# Antibody changes at the surface of a UPF0033 protein

The starting design is an antibody Fv whose VH loops lie across a helix of the target, a UPF0033 domain-containing protein from Euryarchaeota, with VL alongside. All structures and binding outcomes here are computed predictions, and none is measured.

Target: MELKLKQIEDGVFELDVRGNACPFPQIYTELALKKIGDARLEIITDNPPSARDLPIVLKKRGYQVESEKEGDHWRIKIWK

Starting design: VH: QVQLQQSGPGLVKPSGTLSLTCAVSGAGSLLDVLLSWVRQSPGRGLEWIGGIFNDVLTYYSPSLKSRVTMSVDQPKNQFSLHLTSVTAADTAVYYCARLYQRDQYWGQGTLVTVSS VL: DIQLTQSPSSLSVSVGDRVTITCRASQAISNSIAWYQQKPGKAPKLLLYADNTLQSGVPSRFSGSGSGTDFTLTISSLQPEDFATYYCQHVGPISFFGGGTKVEIK

Structure prediction before any mutation:
Amino acid sequence: MELKLKQIEDGVFELDVRGNACPFPQIYTELALKKIGDARLEIITDNPPSARDLPIVLKKRGYQVESEKEGDHWRIKIWK
Amino acid sequence: QVQLQQSGPGLVKPSGTLSLTCAVSGAGSLLDVLLSWVRQSPGRGLEWIGGIFNDVLTYYSPSLKSRVTMSVDQPKNQFSLHLTSVTAADTAVYYCARLYQRDQYWGQGTLVTVSS
Amino acid sequence: DIQLTQSPSSLSVSVGDRVTITCRASQAISNSIAWYQQKPGKAPKLLLYADNTLQSGVPSRFSGSGSGTDFTLTISSLQPEDFATYYCQHVGPISFFGGGTKVEIK
Repeated sequence: MELKLKQIEDGVFELDVRGNACPFPQIYTELALKKIGDARLEIITDNPPSARDLPIVLKKRGYQVESEKEGDHWRIKIWK
Repeated sequence: QVQLQQSGPGLVKPSGTLSLTCAVSGAGSLLDVLLSWVRQSPGRGLEWIGGIFNDVLTYYSPSLKSRVTMSVDQPKNQFSLHLTSVTAADTAVYYCARLYQRDQYWGQGTLVTVSS
Repeated sequence: DIQLTQSPSSLSVSVGDRVTITCRASQAISNSIAWYQQKPGKAPKLLLYADNTLQSGVPSRFSGSGSGTDFTLTISSLQPEDFATYYCQHVGPISFFGGGTKVEIK
């Protein structure tokens, strides 16, 4: 299965991981980061544990991370 | 229906390498699933060993990471565990597992004894 | 590293009893907890995931609750087939299991 990764701006990619059970939101995020290199990534998740965890894990790995709730989901912005 | 069949030696000498293989039937490929190994020592509980996703992302238990490797043989629809420098503490029943979302399939278990 | 401490380590109970098993994490966990049932000679069977969601085909007498560091598996009315060992698991890309709780006949 191909990642639902799409480019939304020059150097910015979006990945929608809604509907996925743990640990797949984190696995797909890590795979996307490996694929896009230094580009920015925005994650869409509807999983409350993932919305809390991804910022913590990625910050420990040296990423800048910003998370916002947008209605029924979260958007997690990731950059270096 | 997806089935996992384990194979490999049940007896390994101390300081040797434990090697197990898990063959998956009823599935088209091992892509986009989490392939993992879990063990259970006699009289103790379950211990997660590690997982591999698409032969690209590997996750190893911190306590075992220096001794463990996993691999995927996509053409054979198989994945493998290698654990080096074994001691009696590595004697356990070893399970392979295939996780996709909420679906889990487990192998039958293989008792591996580390003994001279 | 996250340690999961299950309690009790064993229970001696009768059919019909309400059974409660706890799982305590060494630090607040942010990934989900799963619960497994294991019978001798068999691989573990997933009962609940995402803390409190029943796996398909699991009877409704099984339920989960909790947050932060404290999680609970409850069997509302124990049935003969429920005598087994139960494990909690922290479910992340790197996972950890609790030590198990053996539920045996009184």

Numbering is sequential along each chain. Binder residues are marked VH or VL, and unmarked residues are the target's. VH CDR-H2 covers the hydrophobic Phe24, Ile27 and Leu31, while VH Tyr59 hydrogen-bonds to Glu30 and VL Ser30 to Asp53. Each round is compared with the working design, the best so far, which stays in place unless a variant beats it.

1. VH Leu34 rests on Phe24 and Ile27, VH Val56 on Leu31 and Lys34, and VH Arg102 has no steady contact. Which way does predicted binding move with VH Leu34Met, Val56Trp and Arg102Leu? Downward. The methionine misses Phe24, the tryptophan finds no new partner, and VH Gln101 loses its bond to Ala21, suggesting a poorer fit.

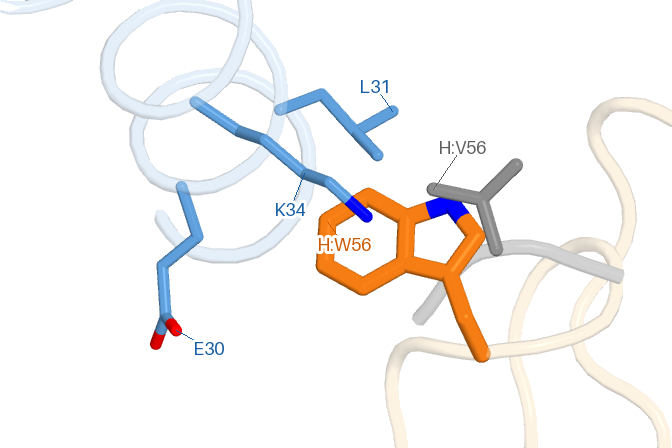
VH Val56Trp near Glu30, Leu31 and Lys34, with the old side chain gray, the new one orange and target residues blue. Only one of the repeated predictions is pictured each time, with dashes for its possible hydrogen bonds; the text counts only contacts that most of the models share.

2. VH Phe53 lies against Phe24, Ile27, Tyr28 and Leu31, while VH Leu99 grazes Phe24. True or false: VH Phe53Ala with Leu99Arg costs predicted binding? True. The alanine only brushes Ile27, and the arginine hardly reaches Cys22 and Phe24. Removing the ring probably leaves a hydrophobic patch poorly covered.

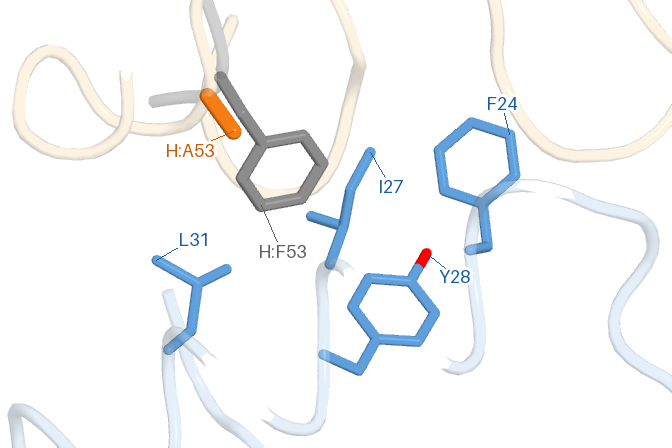
VH Phe53Ala beside Phe24, Ile27, Tyr28 and Leu31.

3. VH Gln101 hydrogen-bonds to Asn20, Tyr28 and the Ala21 backbone, and VL Pro93 meets Pro23, Gln26 and Ile27. Is modelled binding tighter, looser or the same with VH Gln101Ile and VL Pro93Asn? Much looser, with no reliable pose. Isoleucine's side chain cannot hydrogen-bond, and losing proline may relax CDR-L3.

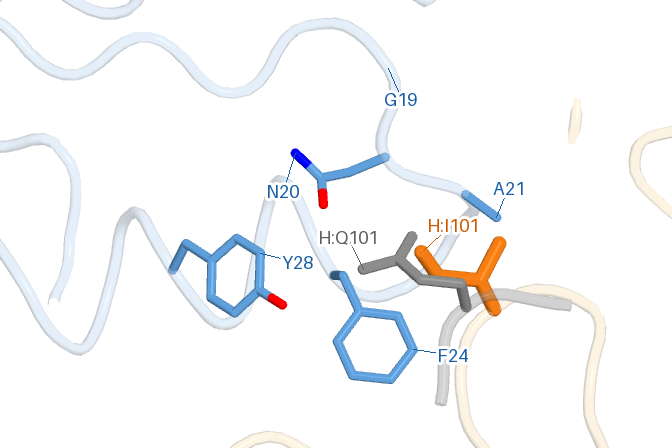
VH Gln101Ile overlaid on the earlier pose, near Asn20, Ala21 and Tyr28.

4. VH Asp55 and Gln104 lack steady contacts, and VH Tyr100 skims Met1, Phe24 and Tyr28. Should VH Asp55Asn, Tyr100Phe and Gln104Asp be expected to gain binding? No, they lose heavily, and the placement becomes uncertain. Such sparse contacts do not explain why.

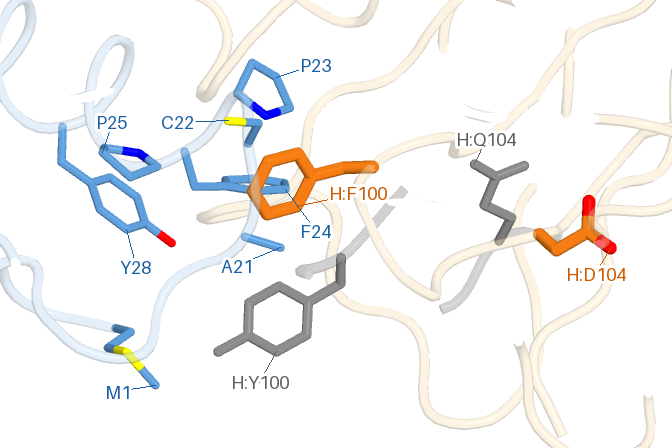
VH Tyr100Phe and Gln104Asp overlaid on the earlier pose, with Met1, Phe24 and Tyr28.

5. VH Asp32 bonds to the Met1 backbone, and VL Pro93 sits on Pro23, Gln26 and Ile27. Suppose VH Asp32Leu and VL Pro93Tyr are present: is the predicted binder poorer? Yes. The leucine touches Met1, Glu2 and Leu3 without the hydrogen bond, and the tyrosine keeps only Gln26. The added packing apparently cannot repay these losses.

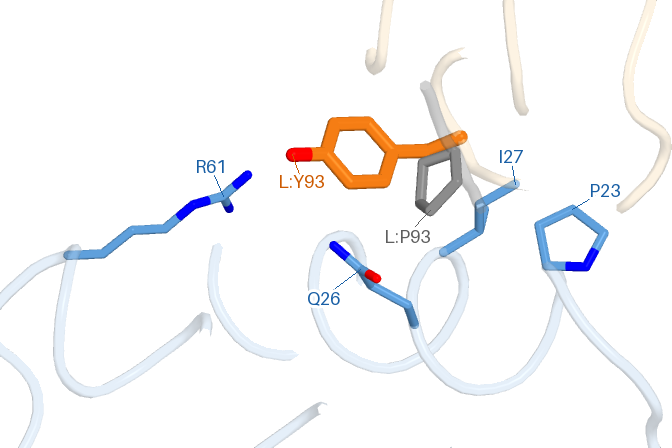
VL Pro93Tyr near Pro23, Gln26 and Ile27.

6. VH Leu34 contacts Phe24 and Ile27, and VL Ile29 just reaches Arg52. Do VH Leu34Ala and VL Ile29Asp strengthen or weaken the modelled complex? They weaken it greatly, leaving no dependable pose. Alanine may open a cavity, and aspartate may be repelled by Asp53.

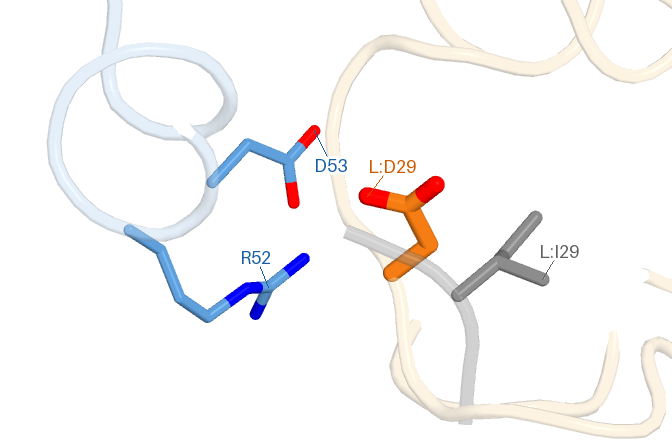
VL Ile29Asp overlaid on the earlier pose, near Arg52 and Asp53.

7. VH Asp32 holds Met1, VH Leu57 covers Ile27, Glu30 and Leu31, and VL Asn31 grazes Pro49. Where does predicted binding go with VH Asp32Phe, VH Leu57Ser and VL Asn31Asp? Sharply down, with no convincing placement. Giving up both a hydrogen-bonding side chain and hydrophobic cover is a plausible cause.

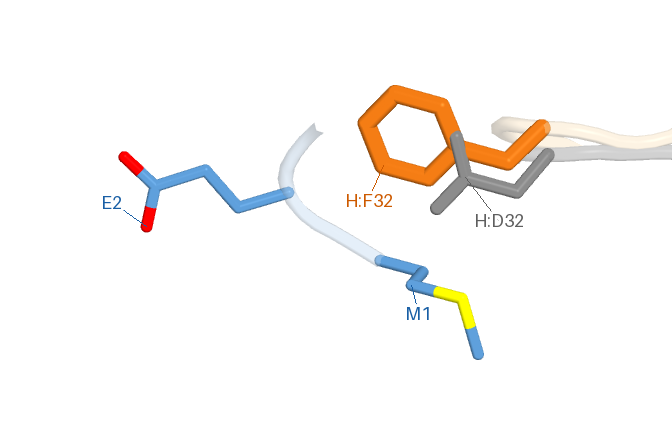
VH Asp32Phe overlaid on the earlier pose, near Met1 and Glu2.

8. VH Tyr59 touches Ile27 and bonds to Glu30, VL Ser30 bonds to Asp53, and VH Arg102 has no steady partner. True or false: VH Tyr59Arg, VH Arg102Pro and VL Ser30Thr reduce computed binding? True, severely, and the pose is unresolved. Arginine could pair with Glu30 in principle, but the lost ring or a proline-distorted CDR-H3 may matter more.

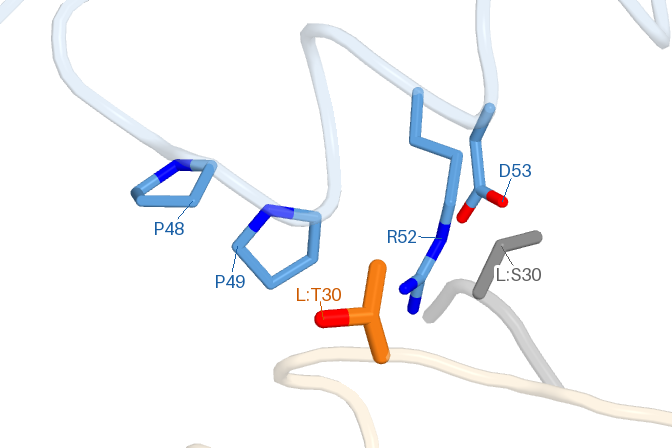
VL Ser30Thr overlaid on the earlier pose, near Pro49, Arg52 and Asp53.

9. VH Asn54 has no steady contact, and VH Tyr100 skims Met1, Phe24 and Tyr28. What is the predicted verdict on VH Asn54Asp with Tyr100Lys: tighter, looser or the same? Much tighter, and both enter the working design. The new aspartate takes over the Met1 backbone bond from VH Asp32, which now bonds to Tyr28, and VH Phe53 gains Met1. The lysine only brushes Phe24. A carboxylate may suit the target's amino terminus, though neither change is tested alone.

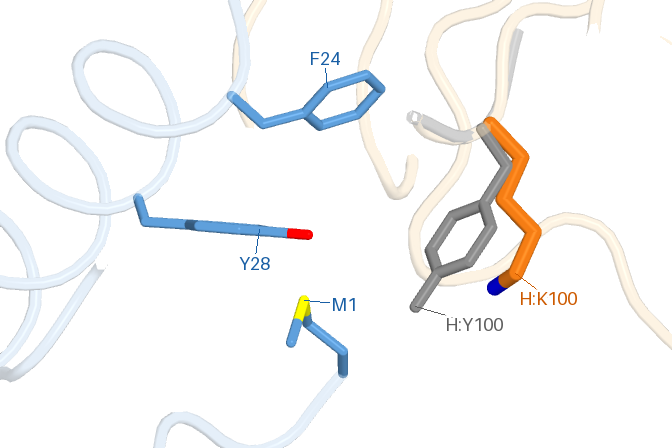
VH Tyr100Lys beside Met1, Phe24 and Tyr28.

10. VH Phe53 covers Met1, Phe24, Ile27 and Tyr28, VH Val56 meets Leu31 and Lys34, and VL Ile29 grazes Arg52. Do VH Phe53Tyr, VH Val56Gly and VL Ile29Gln make a predicted gain-of-binding variant? No, the loss is large and no pose is trustworthy. A hydroxyl may sit badly in the hydrophobic patch, while glycine offers Leu31 no side chain.

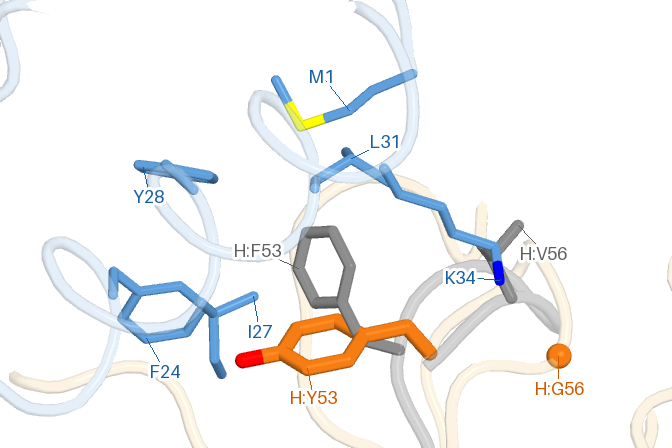
VH Phe53Tyr and Val56Gly overlaid on the earlier pose, with Phe24, Ile27, Leu31 and Lys34.

11. VH Leu34, VH Phe53 and VL Pro93 all touch Ile27. With VH Leu34Ile, VH Phe53Trp and VL Pro93Arg, is the design expected to bind more poorly? Yes, far more poorly, without a reliable placement. Reshaping three side chains around one target residue probably spoils their fit.

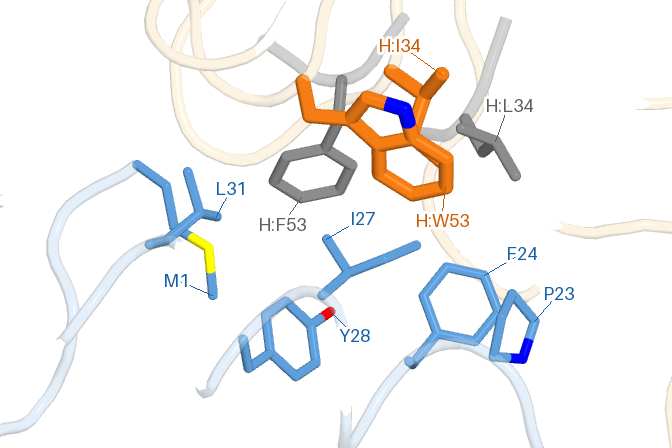
VH Phe53Trp and Leu34Ile near Phe24, Ile27 and Tyr28.

12. VH Leu57 covers Ile27, Glu30 and Leu31, while VL Ile29 grazes Arg52 and VL Gly92 grazes Pro23. Do VH Leu57Phe, VL Ile29Val and VL Gly92Asn strengthen or weaken the predicted complex? They weaken it. The phenylalanine keeps the same partners, the valine brushes Ser50, and the asparagine bonds to Gln26. However, VH Asp54 loses Met1 and VH Val56 loses Leu31, which may outweigh the new bond.

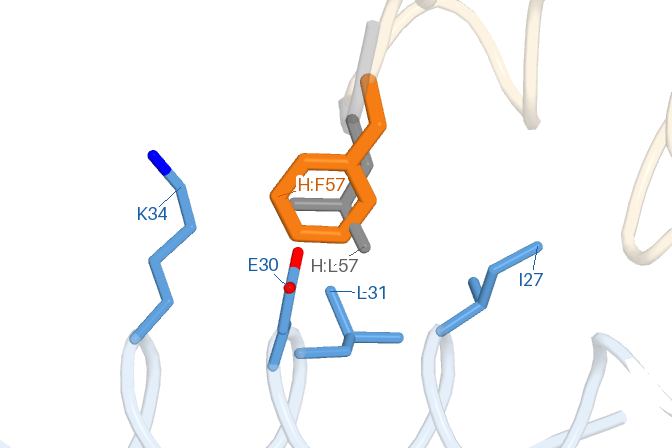
VH Leu57Phe beside Ile27, Glu30 and Leu31.

13. VH Asp54 bonds to the Met1 backbone, and VL Ser30 now skims Pro49 and Arg52. In which direction do VH Asp54Tyr and VL Ser30Arg move computed binding? Steeply downward. The tyrosine keeps the bond and adds Leu31, but VH Asp32 loses its bond to Tyr28, and the arginine gains nothing. Losing negative charge near Met1, or adding positive charge near Arg52, could be responsible.

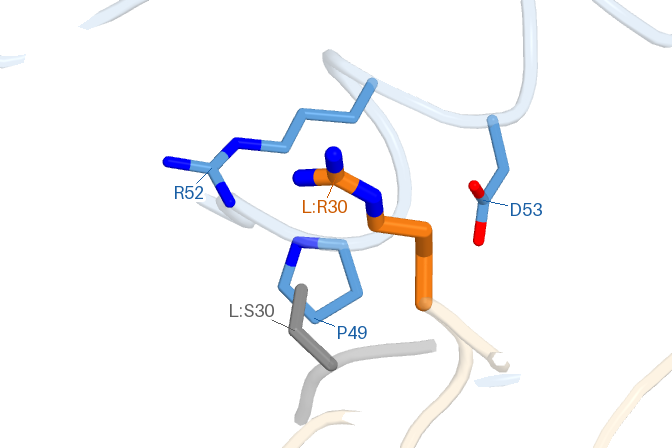
VL Ser30Arg near Pro49, Arg52 and Asp53.

14. VH Leu99 rests on Phe24, VL Asn31 on Pro49, and VL Val91 grazes Cys22 and Pro23. True or false: VH Leu99Asn, VL Asn31Tyr and VL Val91Leu sacrifice predicted binding? False; they gain binding and join the working design. The tyrosine lies against Cys22 and Asp53, bonding to Gln26 and, through a backbone contact, Asp53. The leucine settles on Cys22. The asparagine only brushes Phe24, but VH Lys100 now packs there and bonds to Tyr28. Broader VL contact plausibly contributes.

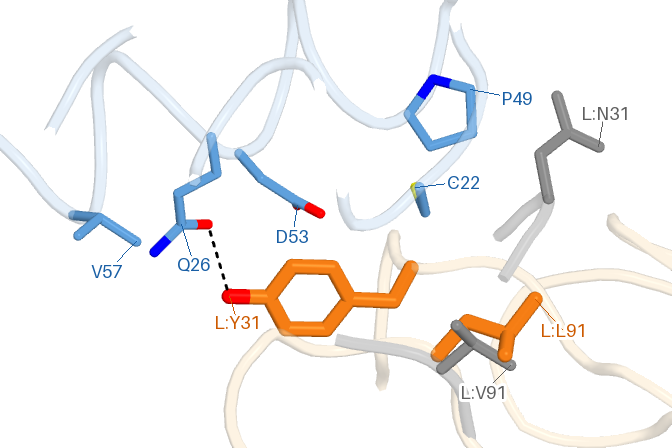
VL Asn31Tyr and Val91Leu near Cys22, Gln26 and Asp53, with the old binder overlaid on the new pose.

15. VH Leu34 touches Phe24, VH Asp54 holds Met1, and VH Leu57 spans Ile27, Glu30 and Leu31. Is predicted binding tighter, looser or unchanged with VH Leu34Phe, Asp54Leu and Leu57Ile? Far looser. The phenylalanine adds Ile27, but the isoleucine loses it. The Met1 hydrogen bond disappears, as does that from VH Lys100 to Tyr28, so hydrophobic bulk seems a poor substitute for these polar links.

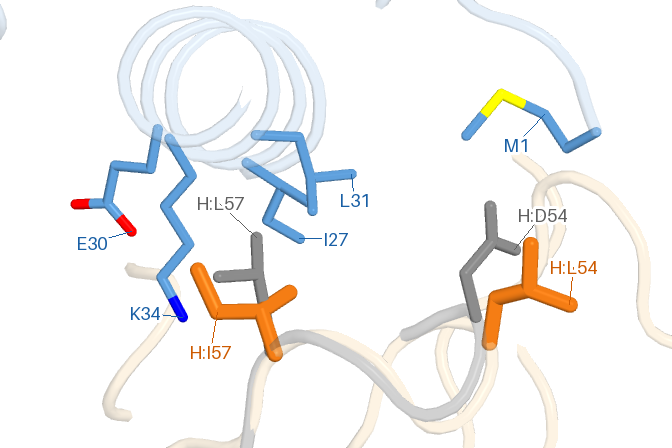
VH Leu57Ile and Asp54Leu with Met1, Ile27, Glu30 and Leu31.

16. VH Gly28 has no steady contact, VH Gln101 meets Asn20, Ala21 and Phe24, and VL Tyr31 meets Cys22, Gln26 and Asp53. Should VH Gly28Pro, VH Gln101Asn and VL Tyr31Trp count as a predicted gain? Yes, and all are carried forward. The tryptophan spreads over Cys22, Gln26, Ser50, Asp53, Leu54 and Val57, with backbone hydrogen bonds to Arg52 and Asp53. The asparagine bonds to Asn20 and the Ala21 backbone. The larger ring likely fills the space between helices better, although the proline, still without steady contact, might help by stiffening CDR-H1.

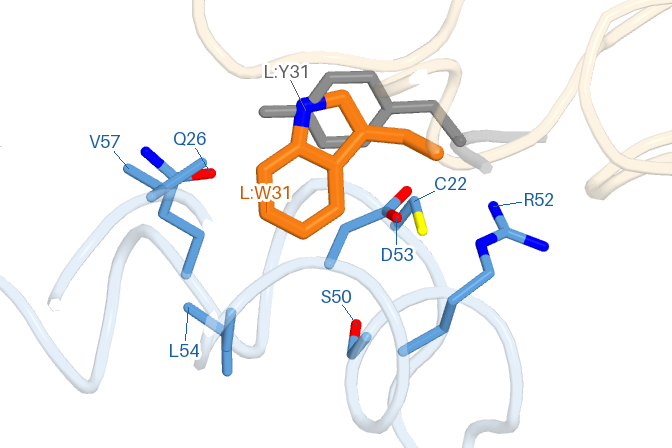
VL Tyr31Trp among Cys22, Gln26, Asp53, Leu54 and Val57.

17. VH Phe53 covers Met1, Phe24, Ile27, Tyr28 and Leu31, VH Val56 meets Leu31 and Lys34, and VL Ser30 skims Arg52 and Asp53. Would VH Phe53Trp, VH Val56Leu and VL Ser30His make a poorer binder in the model? Yes, much poorer. The tryptophan keeps the same partners and the histidine reaches Asp53 and Val57, but the leucine loses Lys34. VH Asp32 also loses Tyr28 and VH Leu57 loses Ile27, suggesting that extra bulk displaces neighbors.

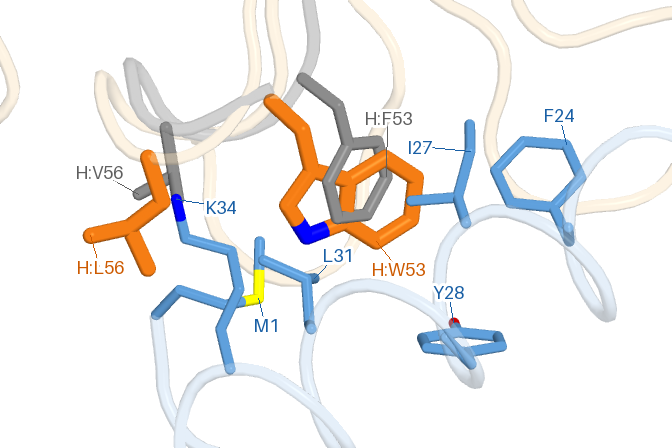
VH Phe53Trp and Val56Leu near Phe24, Ile27, Leu31 and Lys34.

18. VH Leu34 rests on Phe24, VH Asn99 grazes it, and VL Ser32 touches Cys22 and Pro49. Do VH Leu34Phe, VH Asn99Arg and VL Ser32Tyr strengthen or weaken the computed complex? They weaken it greatly. The phenylalanine adds Ile27, the arginine packs on Phe24 and bonds to the Cys22 backbone, and the tyrosine keeps the same partners. Yet VH Lys100 loses Phe24 and Tyr28, and VH Asn101 loses its Asn20 bond, perhaps through crowding.

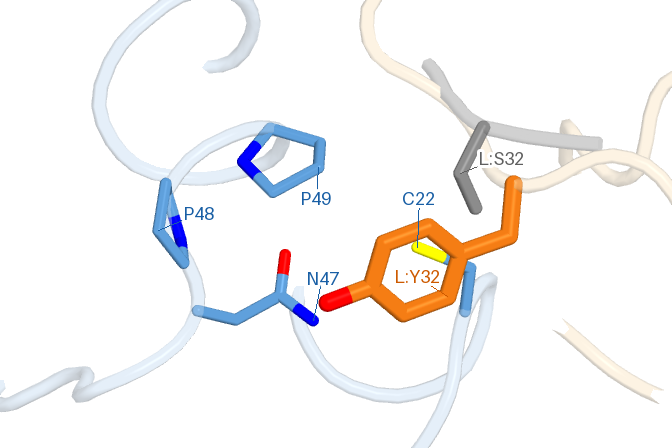
VL Ser32Tyr beside Cys22, Asn47 and Pro49.

The best design comes from round 16, with a confidently modelled interface and far better predicted binding than the start. It carries VH Gly28Pro, Asn54Asp, Leu99Asn, Tyr100Lys and Gln101Asn, plus VL Asn31Trp and Val91Leu.

Final design: VH: QVQLQQSGPGLVKPSGTLSLTCAVSGAPSLLDVLLSWVRQSPGRGLEWIGGIFDDVLTYYSPSLKSRVTMSVDQPKNQFSLHLTSVTAADTAVYYCARNKNRDQYWGQGTLVTVSS VL: DIQLTQSPSSLSVSVGDRVTITCRASQAISWSIAWYQQKPGKAPKLLLYADNTLQSGVPSRFSGSGSGTDFTLTISSLQPEDFATYYCQHLGPISFFGGGTKVEIK

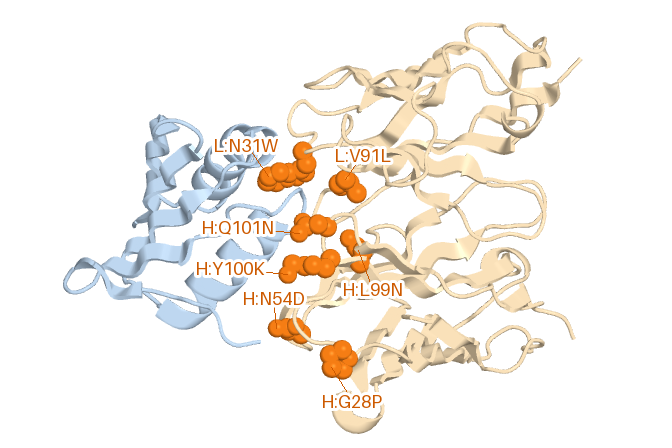
The whole final complex, with the target pale blue, the binder pale orange and side chains that differ from the start as orange spheres.

Because every round combines changes, single-residue preferences remain inferences. The predictions favor close hydrophobic cover of Phe24, Ile27 and Leu31 by VH Phe53, supported by the modestly sized VH Leu34, Val56 and Leu57. Around that patch they favor hydrogen-bonding side chains: VH Asp54 for Met1, VH Asp32 and Lys100 for Tyr28, VH Tyr59 for Glu30, and VH Asn101 for Asn20 and Ala21. On the VL side they favor a large aromatic, VL Trp31, between Cys22 and the helix bearing Asp53, with VL Leu91 on Cys22 and VL Pro93 on Pro23 and Gln26. They disfavor variants that shrink or enlarge the central VH side chains, replace the aspartates near Met1 with hydrophobic residues, put arginine at VH position 99, or add contacts at the expense of established hydrogen bonds.